# Nanobody variants against Clonostachys FliJ

The target was the flagellar FliJ protein from Clonostachys, possibly a single domain of it: MDGINELVLRMKRIKDQQETLRSVRNGLRERRDQKYRQMEAAETAFTRVWRGQYTEAQRDSEEGREFKSAAVKSYMDVWEEIKKFDRQIAQLDEQISDEEAKQRDAQLALWDEHDQKRL

The starting nanobody, numbered sequentially along its chain, was: QVQLVESGGGMVQPGGSLRLSCAASGFTLTHGAMHWVRRAPGKGPEWVSTIVLVFDLKYYADSVKGRFTISRDNAKNTLYLQMNSLKPEDTALYYCAKSYYPHVSDLSYADYWGQGTQVTVSS

Predicted complex (target, then binder):
Amino acid sequence: MDGINELVLRMKRIKDQQETLRSVRNGLRERRDQKYRQMEAAETAFTRVWRGQYTEAQRDSEEGREFKSAAVKSYMDVWEEIKKFDRQIAQLDEQISDEEAKQRDAQLALWDEHDQKRL
Amino acid sequence: QVQLVESGGGMVQPGGSLRLSCAASGFTLTHGAMHWVRRAPGKGPEWVSTIVLVFDLKYYADSVKGRFTISRDNAKNTLYLQMNSLKPEDTALYYCAKSYYPHVSDLSYADYWGQGTQVTVSS
């Protein structure tokens, strides 16, 4: 019974760890999705000024170039944050896969322990 | 449904020119980025050029810089690659690709691909 009880407790810990990892991954996905919406809003705001308010002469001016450069930098900085989230999510996906493999191994060990006790 | 259809490939002598087209449907050329990628026989995909649509920012691989020009015509919903001073090493199947967000040279973020158009540069 000690071996079976130990295996049951290990399976519970693996399941609890999986739930924690999935919760963290879902939070990162939500934060990444907020950044995507931020990029879409930035595109709309830039287009309104650049195409709707600026003349060709203003776009070619130093003020126009500085406005565009700042908009590009801010937009690309948000993209860099999204890439960081994507890398973190990928690492969590791999960790979750590893925990799923541990769960399968623990299930097999539990079945093997039950078979030994039938004798 | 998003679709990308390349055309304009063919056989050309070294030093010649071709213009590739990529007709897009299912989206407008206003957001994200579009790309040209090529695959030479027996080799993996090679990034060629990117345009970040909202800003009209254009990027090129070093191997094509100064010879190739990426452009678009929003009224025709079409992306172009003007290829000048073609060399035998430019021989490849050329694809256009779409990503919803701006990435440069990172093919892992491409969301949609066309079927490709063959460019052959030989004497």

All structures and effects on binding described here were computed by a prediction model, not measured in a laboratory.

Design 1. The starting binder received alanine in place of Val54, a CDR2 residue that rested against the target's Glu43. With this replacement, binding was expected to increase, and the design became the current lead. Ala54 still met Glu43, while the binder's His31 moved its hydrogen bond from target Glu43 to Thr44 and gained contact with Glu40. The smaller side chain may have let the neighboring loops settle more comfortably against the helix.

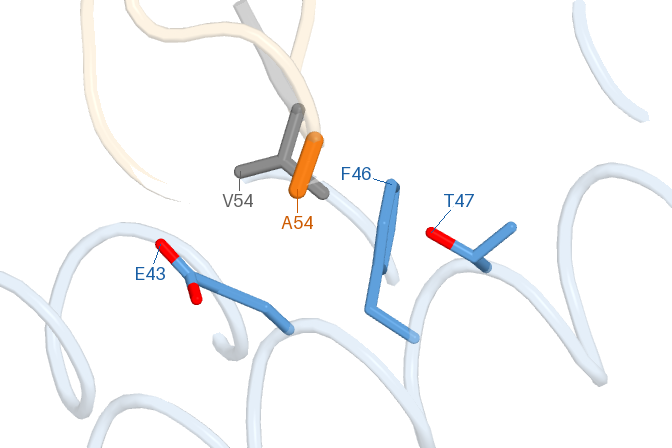
Alanine (orange) in place of binder Val54 (gray), with target Glu43, Phe46 and Thr47 in blue. Only one of the repeated predictions is pictured each time, with dashes for its possible hydrogen bonds; the text goes by what most predictions agree on, which may be fewer bonds.

Design 2. Alanine went in place of Tyr59, a CDR2 residue that only grazed the target's Met76. Predicted affinity turned out lower than that of the current lead. Ala59 had no lasting contact with the target. So faint an original contact hardly explained the loss, though the ring may also have supported its own loop.

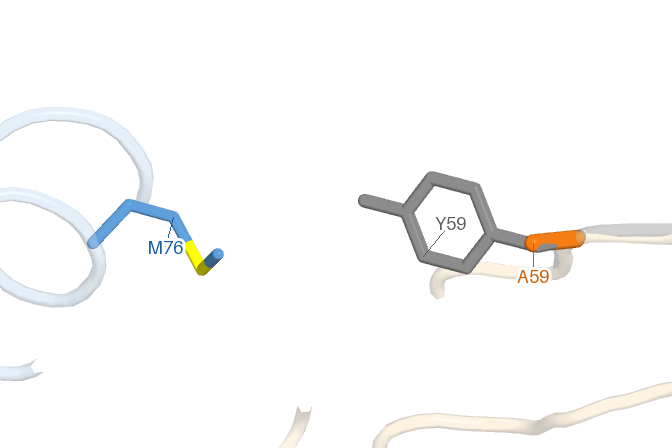
Alanine in place of binder Tyr59, shown with target Met76.

Design 3. The binder carried serine in place of His31 in CDR1 and valine in place of Tyr109 in CDR3. His31 had lain against target Glu40 and Glu43 and hydrogen-bonded to Thr44, while Tyr109 had touched target Trp79 and Asp86, hydrogen-bonding to the latter. Versus the current lead, this was predicted to be a far weaker binder. Ser31 only brushed Glu43, and Val109 made no steady contact. Binder Tyr101 gained a hydrogen bond to Glu40 but left Trp79, and binder Pro102 left target Met76. Both new side chains were probably too short, though their effects could not be separated.

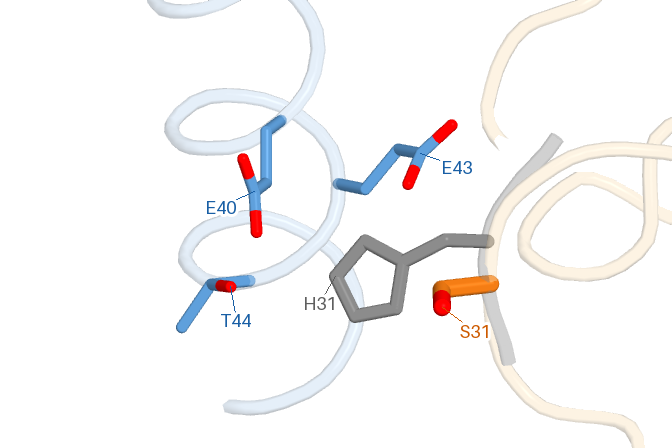
Serine in place of binder His31, shown with target Glu40, Glu43 and Thr44.

Design 4. Aspartate was put in place of the binder's Ala54, which sat against target Glu43. The prediction was that this variant bound far worse than the current lead. It could not be placed reliably on the target, so no new contacts could be read. Repulsion between the new carboxylate and Glu43 was a plausible cause.

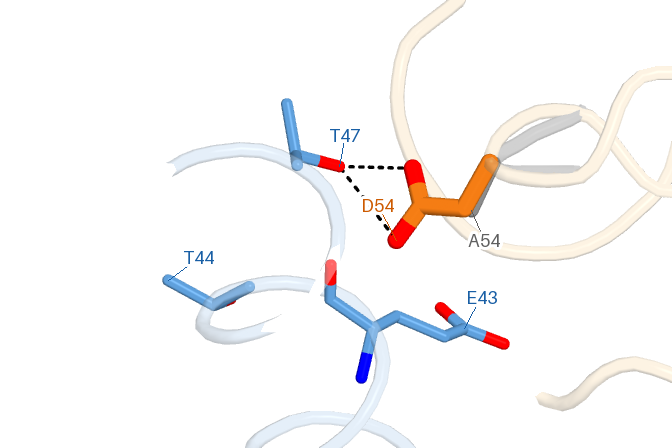
Aspartate in place of binder Ala54, shown with target Glu43, Thr44 and Thr47.

Design 5. Threonine stood in place of His31, the binder's contact with target Glu40, Glu43 and Thr44. Binding was expected to fall sharply relative to the current lead. Thr31 kept only Glu43, and binder Pro102 and Tyr109 lost their hold on target Met76 and Trp79, respectively. A short, branched side chain apparently could not reach along the helix to both Glu40 and Thr44.

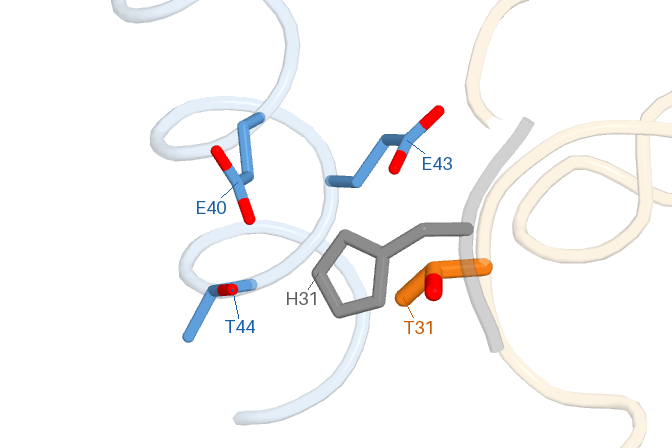
Threonine in place of binder His31, shown with target Glu40, Glu43 and Thr44.

Design 6. This design had glutamate in place of Leu57, a CDR2 residue that leaned on the target's Val72. Modelled affinity came out below that of the current lead. Glu57 kept the Val72 contact and formed a salt bridge with target Lys68, but binder His31 lost target Glu40 and shifted its hydrogen bond from Thr44 to Glu43. The salt bridge probably did not repay that shift and the cost of holding a charge beside a nonpolar valine.

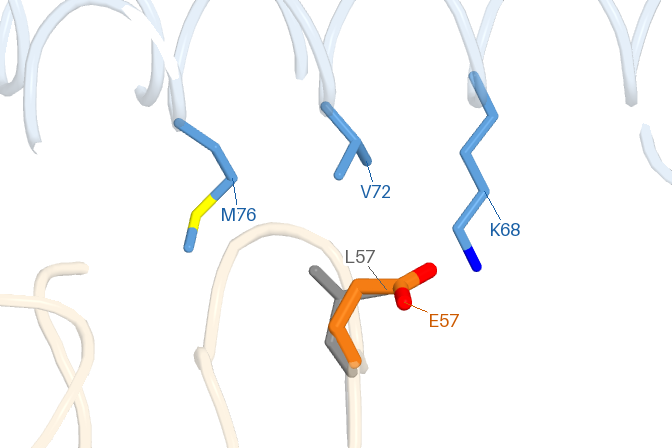
Glutamate in place of binder Leu57, shown with target Lys68, Val72 and Met76.

Design 7. Alanine went in place of Phe55 in CDR2, whose ring nestled among target Phe46, Ala71, Val72 and Tyr75 while its backbone hydrogen-bonded to target Lys68. Against the current lead, the variant was computed to be much the weaker binder. No dependable bound arrangement emerged. The ring likely served as an anchor in this hydrophobic patch, which a methyl group could not fill.

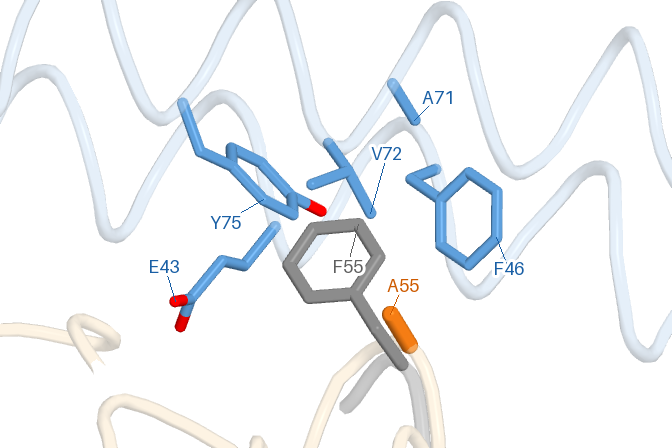
Alanine in place of binder Phe55, shown with target Glu43, Phe46, Ala71, Val72 and Tyr75.

Design 8. The binder took phenylalanine in place of His31 and tyrosine in place of Val52. His31 had engaged target Glu40, Glu43 and Thr44, and Val52 in CDR2 had lightly touched target Tyr75 and Met76. In the model, this variant bound far worse than the current lead. Phe31 lay against Glu43 and Thr44 without a hydrogen bond, Tyr52 pressed on Met76, and binder Tyr101 lost target Trp79. A nonpolar ring on an acidic surface, crowding at position 52, or both may have been responsible.

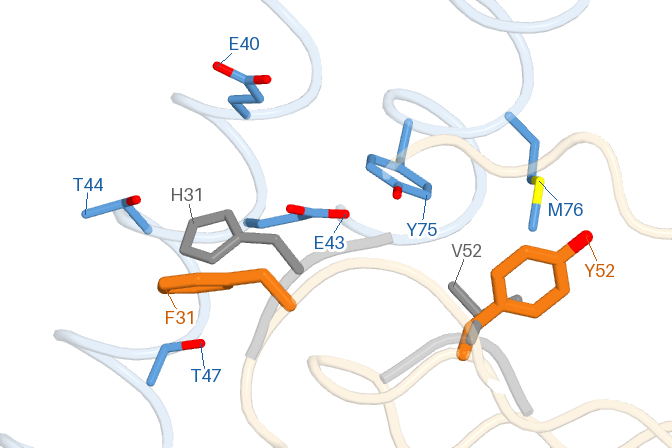
Phenylalanine in place of binder His31 and tyrosine in place of Val52, shown with target Glu40, Glu43, Thr44, Tyr75 and Met76.

Design 9. Isoleucine was put in place of Tyr101, a CDR3 residue in contact with target Tyr36, Trp79 and Ile82. Binding was expected to decrease relative to the current lead. Ile101 retained Tyr36 and Ile82, but binder positions 101, 102 and 109 all lost their packing against Trp79, and Pro102 also left target Met76. A side chain branched close to the backbone may have pushed the loop out of position.

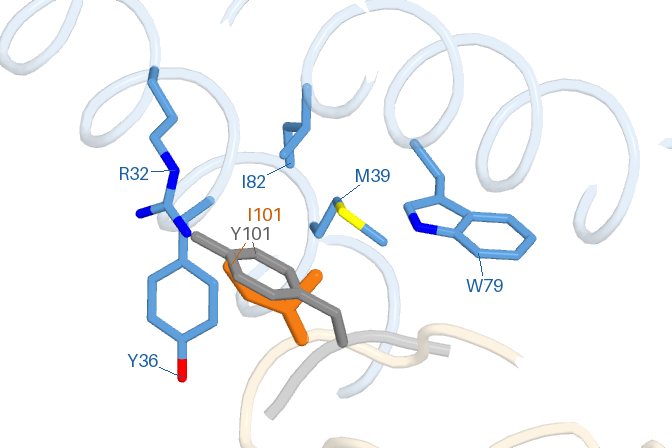
Isoleucine in place of binder Tyr101, shown with target Arg32, Tyr36, Met39, Trp79 and Ile82.

Design 10. The binder had isoleucine in place of Val52, which skimmed target Tyr75 and Met76. Predicted affinity turned out essentially unchanged, and the current lead was kept. Ile52 touched the same pair just as lightly, while binder Pro102 lost contact with Met76. The extra carbon seemed to fit without adding useful packing.

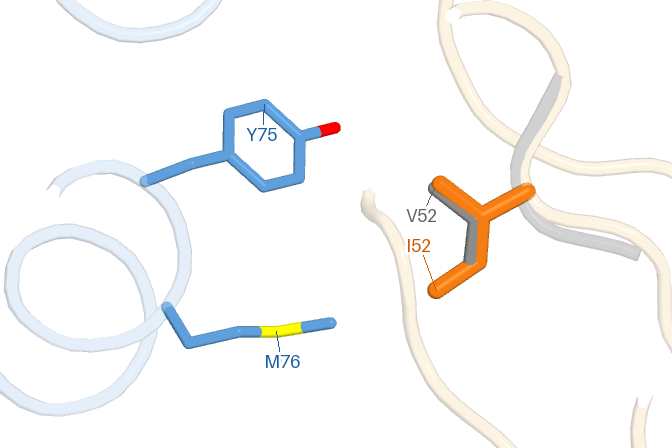
Isoleucine in place of binder Val52, shown with target Tyr75 and Met76.

Design 11. CDR3 received valine in place of Pro102 and isoleucine in place of Tyr109. Pro102 had sat among target Met39, Tyr75, Met76 and Trp79, and Tyr109 had reached target Trp79 and Asp86. Versus the current lead, this was predicted to be the weaker binder. Val102 kept Tyr75 and made a backbone hydrogen bond to Trp79, Ile109 found no stable partner, and binder His31 lost target Glu40. Lost packing at either replaced position could have accounted for the decline.

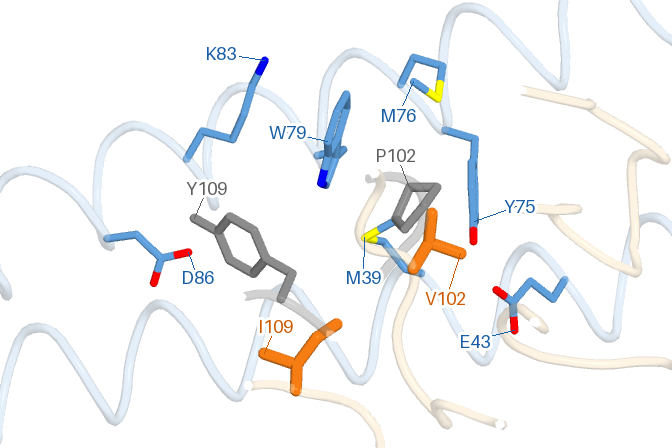
Valine in place of binder Pro102 and isoleucine in place of Tyr109, shown with target Met39, Tyr75, Met76, Trp79, Lys83 and Asp86.

Design 12. Glycine went in place of both Tyr101 and Ser105 in CDR3. Tyr101 had rested on target Tyr36, Trp79 and Ile82, whereas Ser105 had no consistent target contact. The prediction was that this variant bound better, and it became the current lead. Gly101 only grazed target Tyr36, Met39 and Trp79, Gly105 still had no partner, and binder His103 loosened from Trp79. These contacts did not explain the gain. Glycine may have relieved strain in the loop, but neither replacement was tested alone.

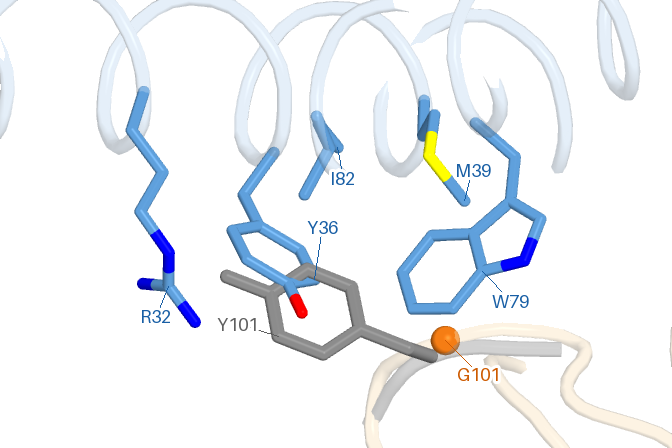
Glycine in place of binder Tyr101, shown with target Arg32, Tyr36, Met39, Trp79 and Ile82.

Design 13. The binder carried asparagine in place of Gly32 and histidine in place of Phe55. The backbone of Gly32, in CDR1, had hydrogen-bonded to target Glu43, and Phe55 had occupied the target's hydrophobic patch around Phe46 and Val72. Binding was expected to drop steeply relative to the current lead. The model gave no trustworthy placement of the binder. A more polar ring in that patch or added bulk at position 32 could each have disrupted the fit.

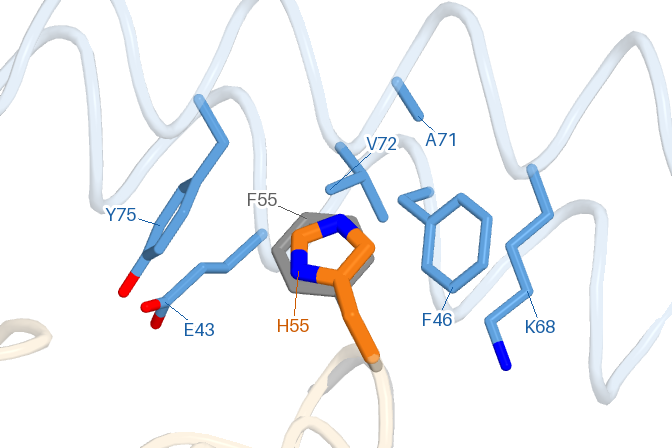
Histidine in place of binder Phe55, shown with target Phe46, Lys68, Ala71, Val72 and Tyr75.

Design 14. Lysine stood in place of the binder's His31, which touched target Glu40 and Glu43 and hydrogen-bonded to Thr44. Computed affinity came out about the same, so the current lead kept histidine. Lys31 preserved all those interactions and added a salt bridge with Glu40. Its reach and hydrogen-bond donor probably let it stand in for histidine, while the cost of ordering a flexible chain may have offset the charge pairing.

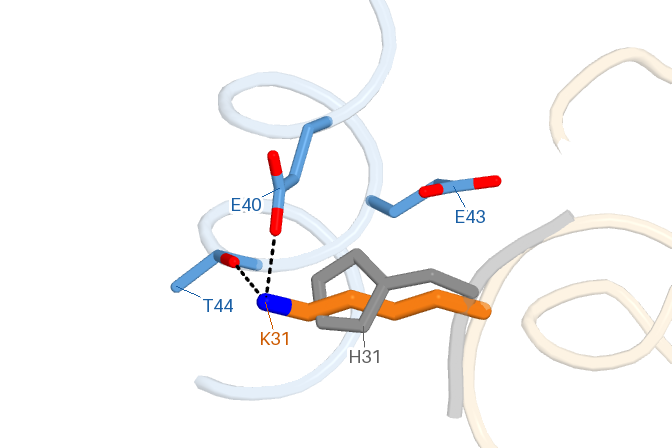
Lysine in place of binder His31, shown with target Glu40, Glu43 and Thr44.

Design 15. Tyrosine was put in place of Pro102, the CDR3 residue surrounded by target Met39, Tyr75, Met76 and Trp79. Compared with the current lead, it was modelled as a much weaker binder. Tyr102 lost Met39, kept the others and made a backbone hydrogen bond to Trp79. Binder His31 gained a hydrogen bond to target Glu43, and binder His103 closed on Trp79. The contacts did not account for so large a loss, which may have reflected the loop's need for proline's compact, rigid ring.

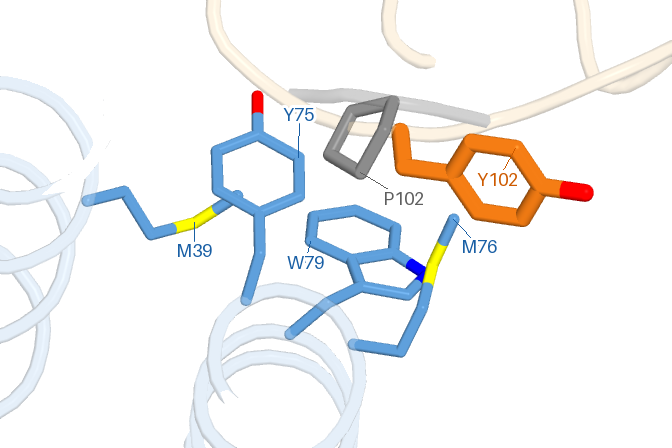
Tyrosine in place of binder Pro102, shown with target Met39, Tyr75, Met76 and Trp79.

Design 16. This design had alanine in place of His103, a CDR3 residue in only marginal contact with target Trp79. According to the prediction, it bound the target better, and it became the current lead. Ala103 settled against Trp79, binder Val52 against target Tyr75, and binder Tyr109 against target Lys83. A small nonpolar side chain plausibly allowed a closer approach to this helix.

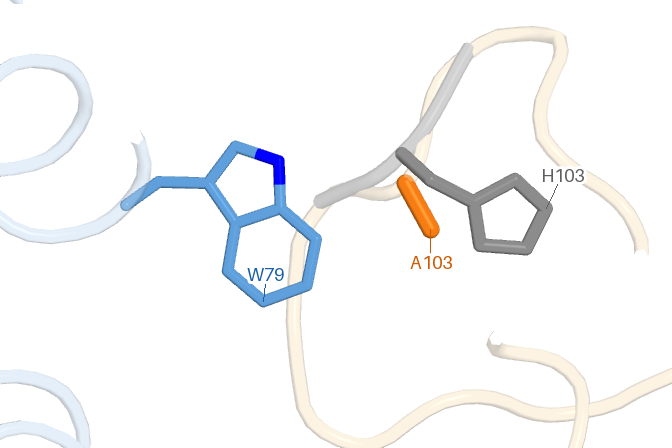
Alanine in place of binder His103, shown with target Trp79.

Design 17. Lysine again went in place of His31, now in the binder carrying Ala103, where the histidine still met target Glu40, Glu43 and Thr44. Binding was expected to stay level with the current lead, which was retained. Lys31 once more kept the contacts and the Thr44 hydrogen bond and formed a salt bridge with Glu40. The repeat suggested that either side chain suited this acidic surface.

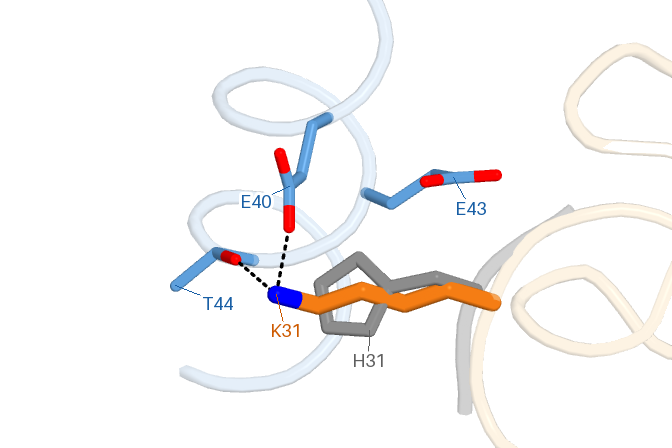
Lysine in place of binder His31, shown with target Glu40, Glu43 and Thr44.

Design 18. The binder took glycine in place of Pro102, which lay against target Met39, Tyr75, Met76 and Trp79. Predicted affinity turned out lower than that of the current lead. Gly102 made only glancing contact with those residues. Removing the ring probably cost both hydrophobic packing and backbone rigidity.

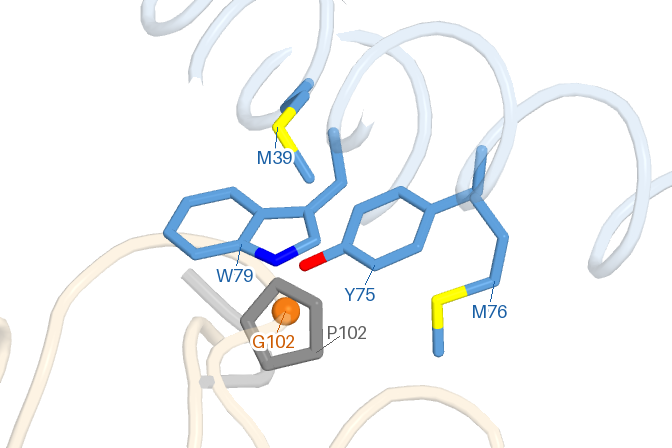
Glycine in place of binder Pro102, shown with target Met39, Tyr75, Met76 and Trp79.

The best overall was design 16, with alanine in place of Val54 and His103 and glycine in place of Tyr101 and Ser105. It was predicted to bind far better than the starting nanobody, and its interface was modelled with confidence.

Its sequence was: QVQLVESGGGMVQPGGSLRLSCAASGFTLTHGAMHWVRRAPGKGPEWVSTIVLAFDLKYYADSVKGRFTISRDNAKNTLYLQMNSLKPEDTALYYCAKSYGPAVGDLSYADYWGQGTQVTVSS

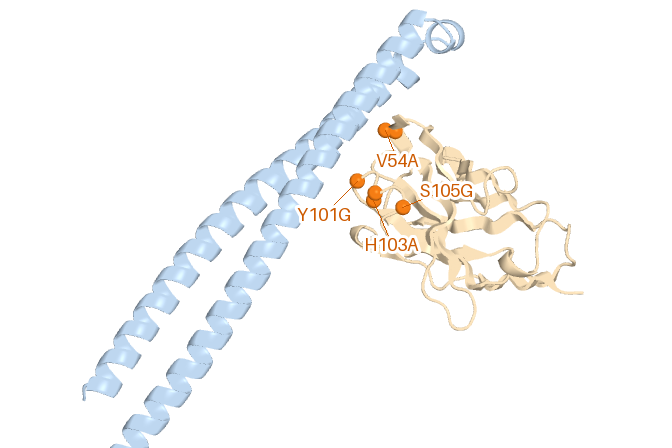
The whole final complex, with the target pale blue, the binder pale orange and side chains that differ from the start as orange spheres.

The predictions favored a binder that covered the hydrophobic face of the target's helices. Binder Phe55 filled the patch formed by target Phe46, Ala71, Val72 and Tyr75, flanked by the binder's nonpolar Val52 and Leu57. Binder Pro102 fitted among target Met39, Tyr75, Met76 and Trp79, and every design that replaced it fared worse. Binder Tyr109 spanned target Trp79, Lys83 and Asp86, although it was never replaced alone. Facing target Glu40, Glu43 and Thr44, binder position 31 did best with a far-reaching hydrogen-bond donor, either histidine or lysine.

Around these anchors, the predictions favored small binder residues: alanine at 54 and 103, and glycine at 101 and 105 as a pair. They disfavored acidic side chains at 54 or 57, even with a salt bridge on offer, as well as threonine at 31, isoleucine at 101 and removal of the aromatic ring at 55 or 59.